The target is a plasmid stabilization protein from the Microgenomates group: MRINYHQTFKKNFRKRITPHENIVKRFEERLELFLNGPKNPILRDHALVGKRINLRAFSMTGDIRVVYFIKGNELYLLDIGTHPQVY

The starting binder is a nanobody, numbered sequentially along its chain: QVQLVESGGGLVQAGGSLRLSCAASGLTVSNYTVGWFRQAPGKEREFVAAITWDDSPNYADSVKGRFTISRDNSKNTQYLQMNSLKPEDTAVYYCAALGTYRIRVRGEYDYWGQGTQVTVSS

Predicted starting complex, target first:
Amino acid sequence: MRINYHQTFKKNFRKRITPHENIVKRFEERLELFLNGPKNPILRDHALVGKRINLRAFSMTGDIRVVYFIKGNELYLLDIGTHPQVY
Amino acid sequence: QVQLVESGGGLVQAGGSLRLSCAASGLTVSNYTVGWFRQAPGKEREFVAAITWDDSPNYADSVKGRFTISRDNSKNTQYLQMNSLKPEDTAVYYCAALGTYRIRVRGEYDYWGQGTQVTVSS
Repeated sequence: MRINYHQTFKKNFRKRITPHENIVKRFEERLELFLNGPKNPILRDHALVGKRINLRAFSMTGDIRVVYFIKGNELYLLDIGTHPQVY
Repeated sequence: QVQLVESGGGLVQAGGSLRLSCAASGLTVSNYTVGWFRQAPGKEREFVAAITWDDSPNYADSVKGRFTISRDNSKNTQYLQMNSLKPEDTAVYYCAALGTYRIRVRGEYDYWGQGTQVTVSS
């Protein structure tokens, strides 16, 4: 599965995640789990409701989640942050 | 098939400048952590600089302030501008890329170019 990073995801990753080495490590671990099977319960993967049609989120740690969609064999990472930051 | 092709090496006097290029195919440089390593004769390969996929530049302490990493996404090419070169910068310089989603710049990289020689004379 090919990964595409939206510019919003990159910007917010630098701002919100990169300063915290432990959270950077968690991102790599959780993305690997997701790529091996998105139904792993620790991910708490779920569809987003409302105007965000076909968007999903999975959990990293605490309140931090990754917003994404899949099209074909490509994973699009759209945003990352806490619940109020990404919703 | 991923390929990384370095160019721009050569002989330069101390205090001079060179610009290395890494042209990529089979990967998109903006979606990968892509960087530079170097290896002098009789020494271990060492990290020089990288841009992580989140667009953050990273430098070894020995090159900070003298080297600048950049990229041109339209050419799928990454550059290393080397200024104020010293004889200690003499090495074969390798372009390298991490696998997808990996962002930590230390450790073993997954894709490697063949290298370009940089020689800095005193």

All structures and binding changes here are predictions, with each variant ranked by its computed interface.

Q: How does the starting design respond to R102→M, I103→V and R104→M in CDR3?

A: This candidate ranks far worse, and the starting design remains the reference. There, binder I103 rests against target F13 and makes a backbone hydrogen bond to target E28. Binder R104 forms a salt bridge with that glutamate, and R102 grazes it. The candidate has no reliable pose, perhaps because it removes positive charge beside an acid while shortening a hydrophobic anchor.

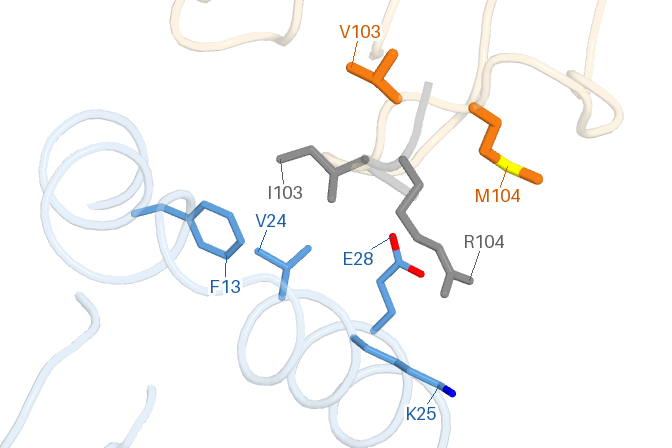
R104→M and I103→V are overlaid on the reference pose near target F13, V24 and E28, with old side chains gray, new ones orange and target residues blue. Here and below, any dashes link polar atoms that lie close in one sampled model; a bond that most other predictions lack is treated as absent in the text.

Q: What happens with N31→W in CDR1 and R104→Q in CDR3?

A: The ranking falls sharply, and no dependable complex emerges. Binder N31 lies against target Y5, where tryptophan may be too bulky. Glutamine at binder 104 can hydrogen-bond but cannot keep the salt bridge to target E28. Either change could be responsible.

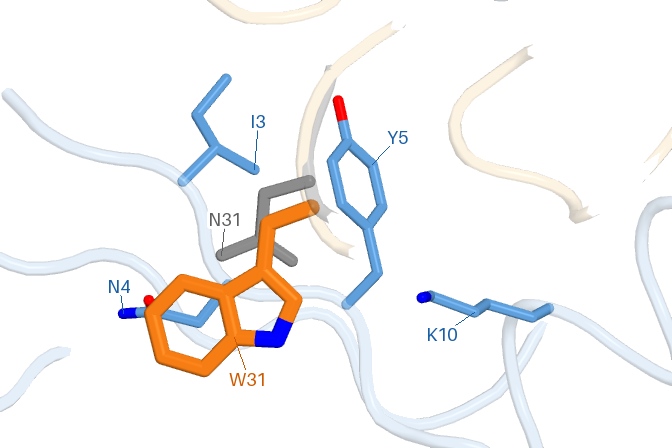
N31→W is shown with target I3, N4, Y5 and K10.

Q: What do T100→S and Y101→W do in CDR3?

A: The candidate ranks about level, so the reference stays. Binder W101 covers the same patch as the tyrosine: target I3, E28, L31, E32 and L35. This partly hydrophobic surface seems to accept either ring. Serine at binder 100 gives up only a faint touch on target I3 and Y5. The salt bridge from binder R104 to target E28 also disappears, suggesting it is dispensable.

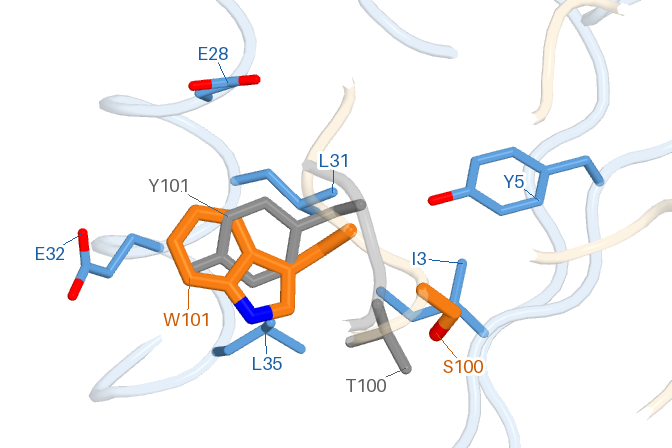
Y101→W and T100→S appear with target I3, Y5, E28, L31, E32 and L35.

Q: How does D54→R in CDR2 fare alongside I103→V in CDR3?

A: It ranks much worse, with its placement uncertain. Binder D54 sits against target F13 and R14, hydrogen-bonding to T18 and, through backbone, to R14. Arginine would bring positive charge up to that target arginine, a plausible source of repulsion. Valine at binder 103 may also reach target F13 less well.

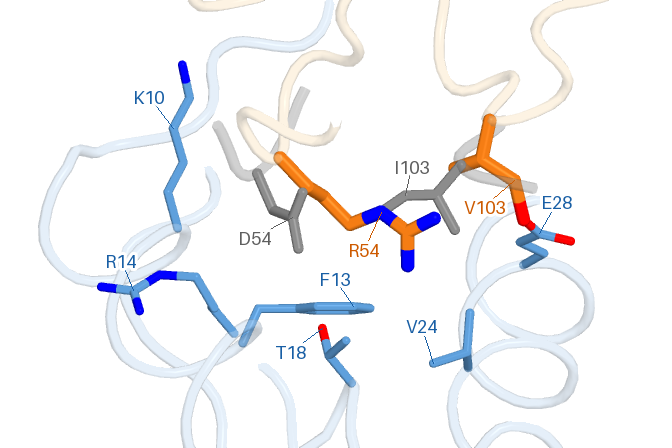
D54→R and I103→V are drawn with target F13, R14, T18 and E28.

Q: Where do N31→Y in CDR1, with I103→V and R104→K in CDR3, leave the design?

A: They leave it ranking far worse, without a trustworthy pose. Lysine preserves the binder's positive charge near target E28, so keeping that charge is not enough. A large ring crowding target Y5, or a shorter side chain facing target F13, could account for the drop.

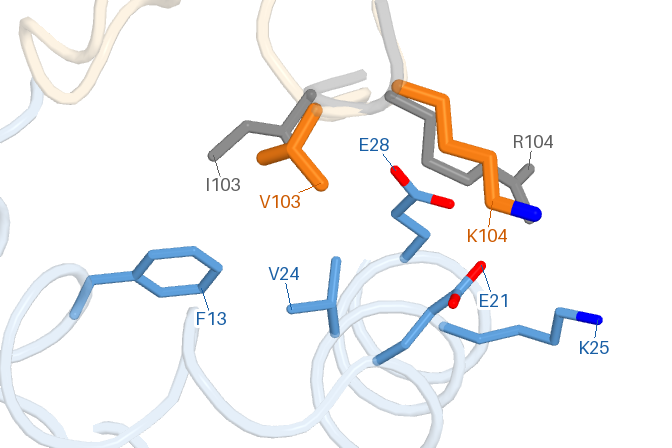
I103→V and R104→K are shown near target F13, V24, K25 and E28.

Q: What follows from N31→D, D55→E and R102→V, one in each CDR?

A: A much worse ranking follows, and the binder finds no convincing position. In the reference, binder D55 forms salt bridges with target K10 and R14. Glutamate keeps the charge but carries it farther out, possibly spoiling the geometry. The other mutations put an acid beside target Y5 and remove a base near target E28, so the cause is unresolved.

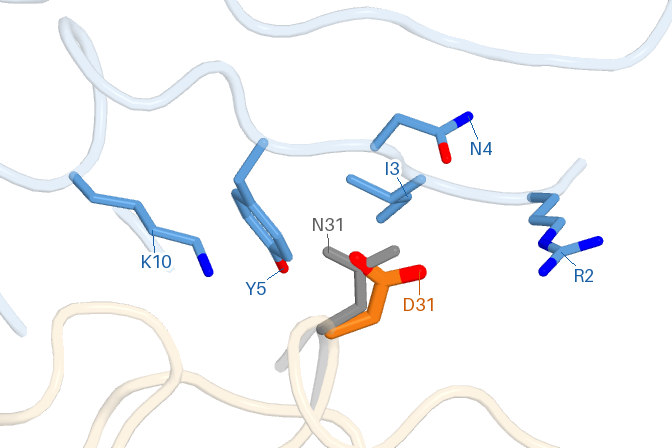
N31→D is overlaid on the reference pose by target R2, I3, Y5 and K10.

Q: How does S56→V in CDR2 combine with I103→V in CDR3?

A: The pair ranks far worse and yields no reliable pose. Binder S56 only brushes target R14, whereas I103 contacts target F13 and E28. Every candidate carrying I103→V has dropped steeply, which suggests that isoleucine's extra carbon matters, although the mutation never appears alone.

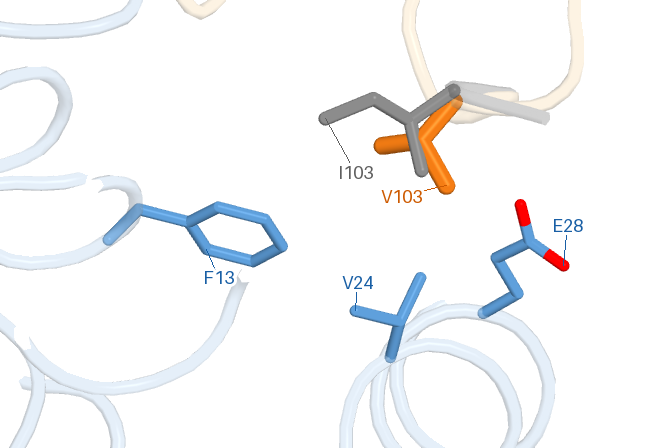
I103→V is drawn with target F13, V24 and E28.

Q: What is the effect of Y32→S in CDR1 and D54→Y in CDR2?

A: The candidate ranks far better and becomes the reference. Binder Y54 spreads across target K10, F13, R14 and T18, keeping the backbone hydrogen bond to R14 but not the bond to T18. A ring probably suits this site because it can lie against both phenylalanine and the long carbon stems of lysine and arginine. Binder position 32 makes no lasting target contact before or after, though serine could help indirectly.

CDR3 also adjusts. Binder I103 trades target F13 for V24 and loses its backbone bond to target E28, while binder R102 takes over the E28 salt bridge from R104.

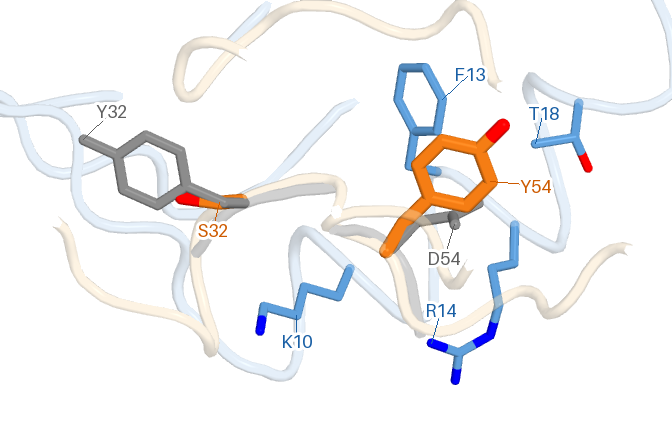
D54→Y and Y32→S appear with target K10, F13, R14 and T18.

Q: How does this reference take Y54→R in CDR2, with T100→S and Y101→W in CDR3?

A: Its ranking drops a long way, and the pose becomes uncertain. The CDR3 pair was tolerated earlier, so suspicion falls on binder R54, which replaces a ring with positive charge beside target K10 and R14. However, binder T100 makes a backbone hydrogen bond to target Y5 in this reference, so serine may matter more here.

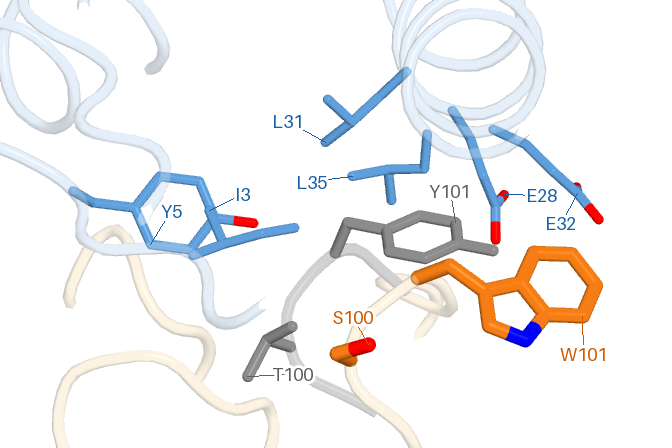
Y101→W and T100→S are overlaid on the reference pose near target I3, Y5, L31 and L35.

Q: What comes of N31→Y, Y54→W and I103→R across the CDRs?

A: The result ranks far worse, with no dependable pose. In the reference, binder N31 hydrogen-bonds to the backbone of target I3, a bond tyrosine is unlikely to reproduce. Arginine at binder 103 puts charge where isoleucine meets hydrophobic target V24. Tryptophan at binder 54 stays aromatic, but its fit cannot be judged in this company.

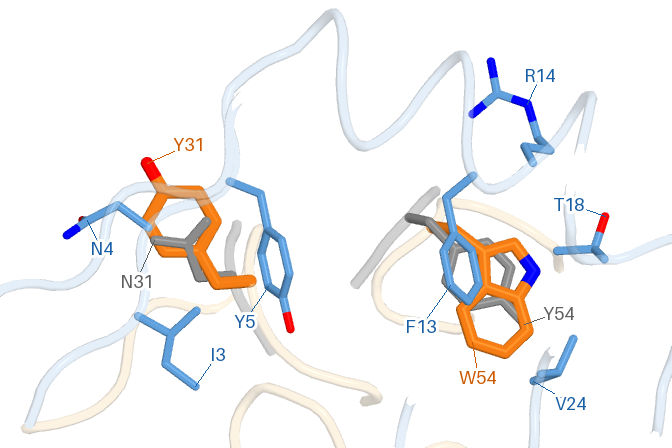
Y54→W and N31→Y are shown with target I3, Y5, F13, R14 and T18.

Q: How do Y54→R in CDR2, and Y101→N and I103→W in CDR3, compare with the reference?

A: Together they rank much worse, leaving the complex poorly defined. Binder R54 again faces a basic part of the target. Small, polar asparagine at binder 101 probably leaves target I3, L31 and L35 uncovered, and tryptophan at binder 103 may overfill the space by target V24.

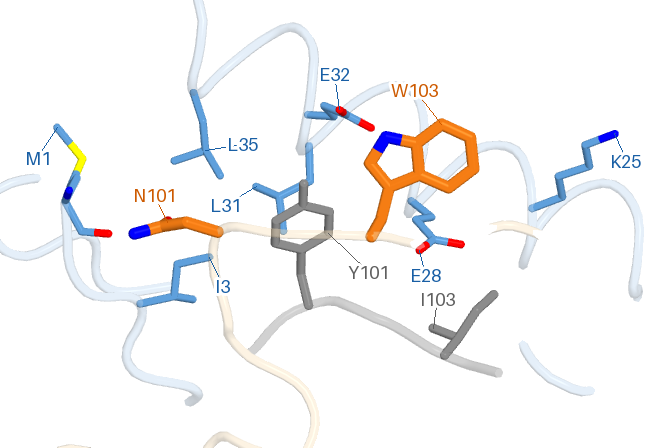
I103→W and Y101→N are overlaid on the reference pose near target I3, E28, L31 and L35.

Q: What happens with Y54→D in CDR2 and T100→P in CDR3?

A: This candidate ranks far worse. Binder D54 keeps the backbone bond to target R14 and adds a salt bridge to it, but the ring's broad packing is gone. Proline, which has no backbone NH, loses binder 100's hydrogen bond to target Y5.

Binder I103 recovers target F13 and its backbone bond to target E28, and binder R104 meets target E21, while R102 loses its salt bridge to E28. The gains do not compensate. Covering the site at binder 54 may matter more than matching its charge, though proline could share the blame.

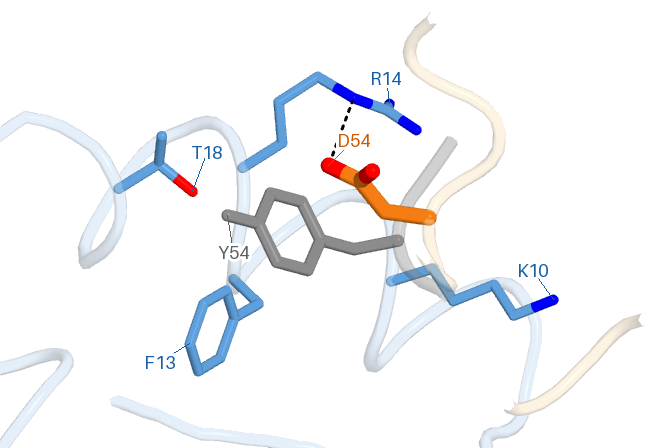
Y54→D is drawn with target K10, F13, R14 and T18.

Q: What do S30→E in CDR1 and Y101→H in CDR3 change?

A: The ranking hardly moves, and the reference is kept. Binder E30 retains the backbone hydrogen bond to target K10, which needs no particular side chain. The smaller binder H101 holds target L31 and L35 but releases I3, E28 and E32, suggesting that the leucines are the core of this patch. Binder W53 gains packing on target K10, while N31 loses its bond to target I3.

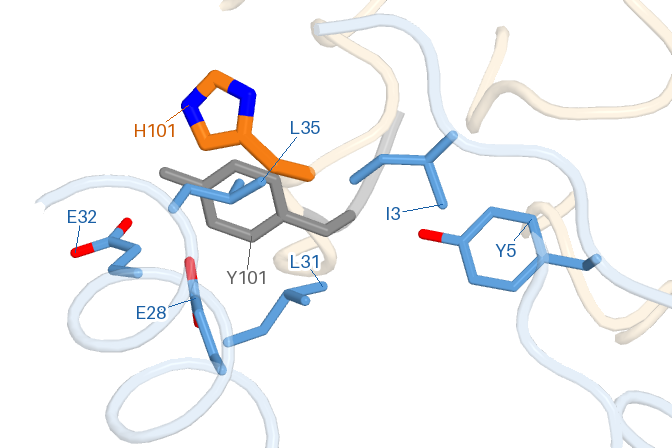
Y101→H appears with target I3, E28, L31, E32 and L35.

Q: How does N31→H in CDR1 fare with T100→D and R102→A in CDR3?

A: It ranks far worse, and no reliable pose is found. Alanine removes binder R102's salt bridges with target E28 and E32, while aspartate adds negative charge to a loop facing those acids. Histidine may also disturb binder N31's fit against target I3 and Y5.

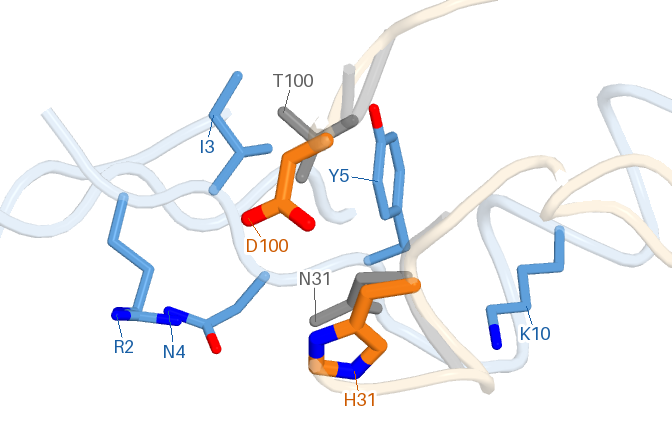
N31→H and T100→D are shown with target R2, I3, N4 and Y5.

Q: What is the result of T28→I in CDR1 and D55→T in CDR2?

A: The candidate ranks much worse, its docking uncertain. Binder T28 scarcely reaches target R2, but D55 forms a salt bridge with target R14 that neutral threonine cannot make. The lost charge pair is the likelier cause.

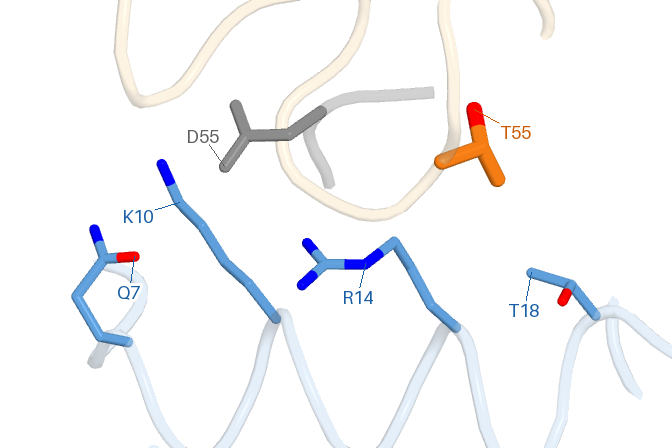
D55→T is overlaid on the reference pose beside target Q7, K10, R14 and T18.

Q: And if D55→T in CDR2 is paired with N31→S in CDR1?

A: The ranking is again far worse, with no convincing pose. The shared mutation strengthens the case for binder D55 pairing with target R14. Still, serine at binder 31 may be too short to reach the backbone of target I3.

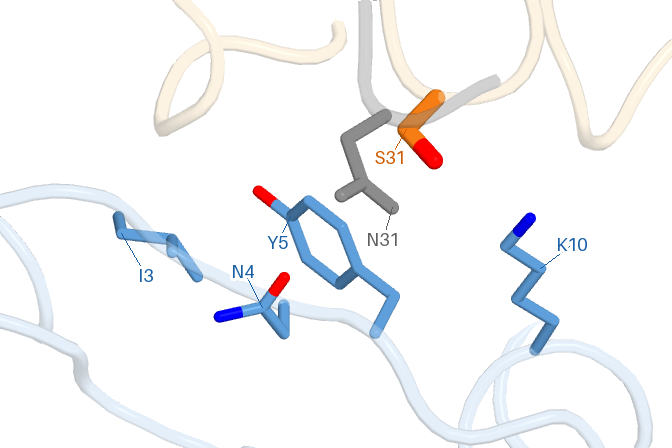
N31→S is drawn with target I3, N4, Y5 and K10.

Q: What do Y54→F in CDR2, with G99→L and V105→L in CDR3, bring?

A: The candidate ranks better and becomes the reference. Binder F54 keeps the tyrosine's packing on target K10, F13, R14 and T18 and its backbone bond to R14, so the hydroxyl appears unnecessary. Binder positions 99 and 105 make no lasting target contact before or after, but the leucines may reshape CDR3.

Binder I103 regains target F13 and its backbone bond to target E28, while binder W53 and T100 lose backbone bonds to target K10 and Y5, respectively. These trades do not clearly explain the gain, and no single mutation can claim it.

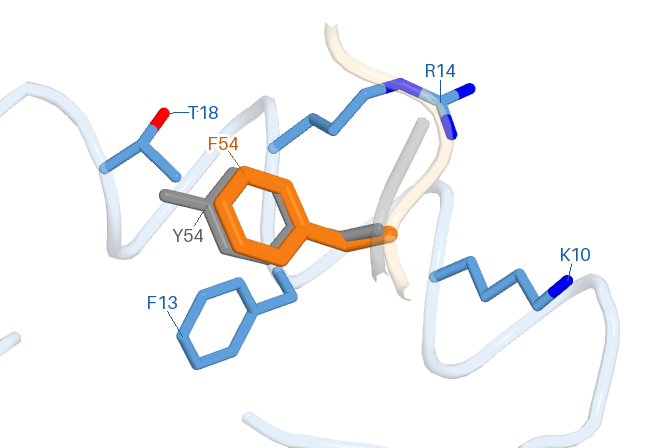
Y54→F is shown with target K10, F13, R14 and T18.

Q: How does this reference respond to F54→D in CDR2 and T100→P in CDR3?

A: It ranks far worse and loses its well-defined pose. Binder T100 only skims target Y5 here, so the loss of the ring covering target K10, F13, R14 and T18 is a plausible cause. Proline could also distort CDR3.

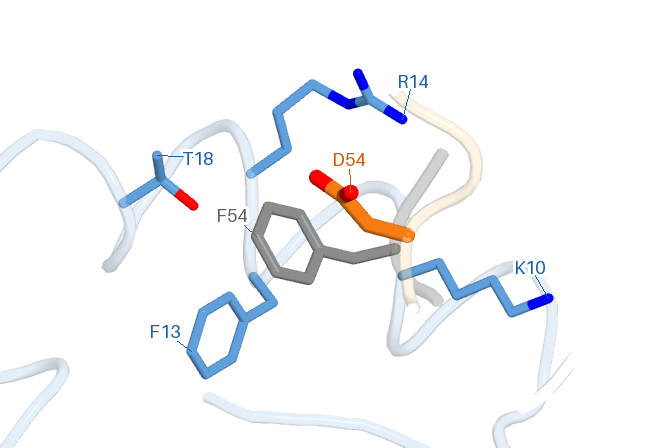
F54→D appears with target K10, F13, R14 and T18.

The best design carries Y32→S, D54→F, G99→L and V105→L, and ranks far better than the start, with a confidently predicted interface: QVQLVESGGGLVQAGGSLRLSCAASGLTVSNSTVGWFRQAPGKEREFVAAITWFDSPNYADSVKGRFTISRDNSKNTQYLQMNSLKPEDTAVYYCAALLTYRIRLRGEYDYWGQGTQVTVSS

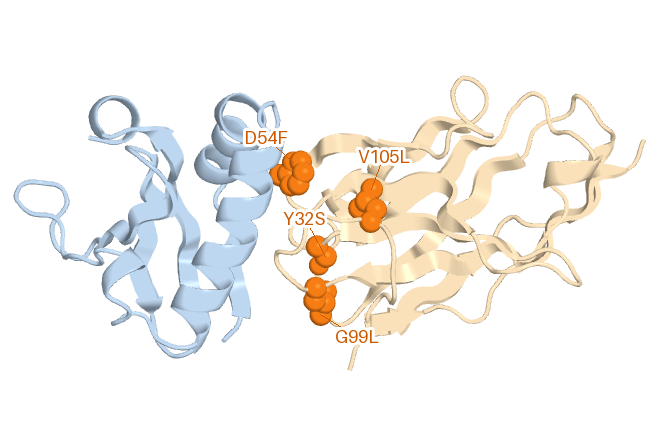
The final complex shows the target in pale blue, the binder in pale orange and side chains that differ from the start as orange spheres.

The predictions favor a binder that lays rings and hydrophobic side chains across this mostly helical face, with complementary charges alongside. In CDR2, that means phenylalanine or tyrosine at 54 over target K10, F13, R14 and T18, and aspartate at 55 pairing with target K10 and R14. Binder W53, never varied, covers target Y5, F9, F13 and F27.

In CDR3, they favor a ring at 101 over target L31 and L35, isoleucine at 103 against target F13, V24 and E28, and arginine at 102 near target E28 and E32. In CDR1, asparagine at 31 suits the backbone of target I3 and Y5, while position 30 bonds through its backbone and tolerates glutamate.

The predictions disfavor candidates that put a charged residue in place of the ring at binder 54, replace N31, D55, R102 or I103, or place proline at 100. Because these mutations always come in combination, each warning is an inference.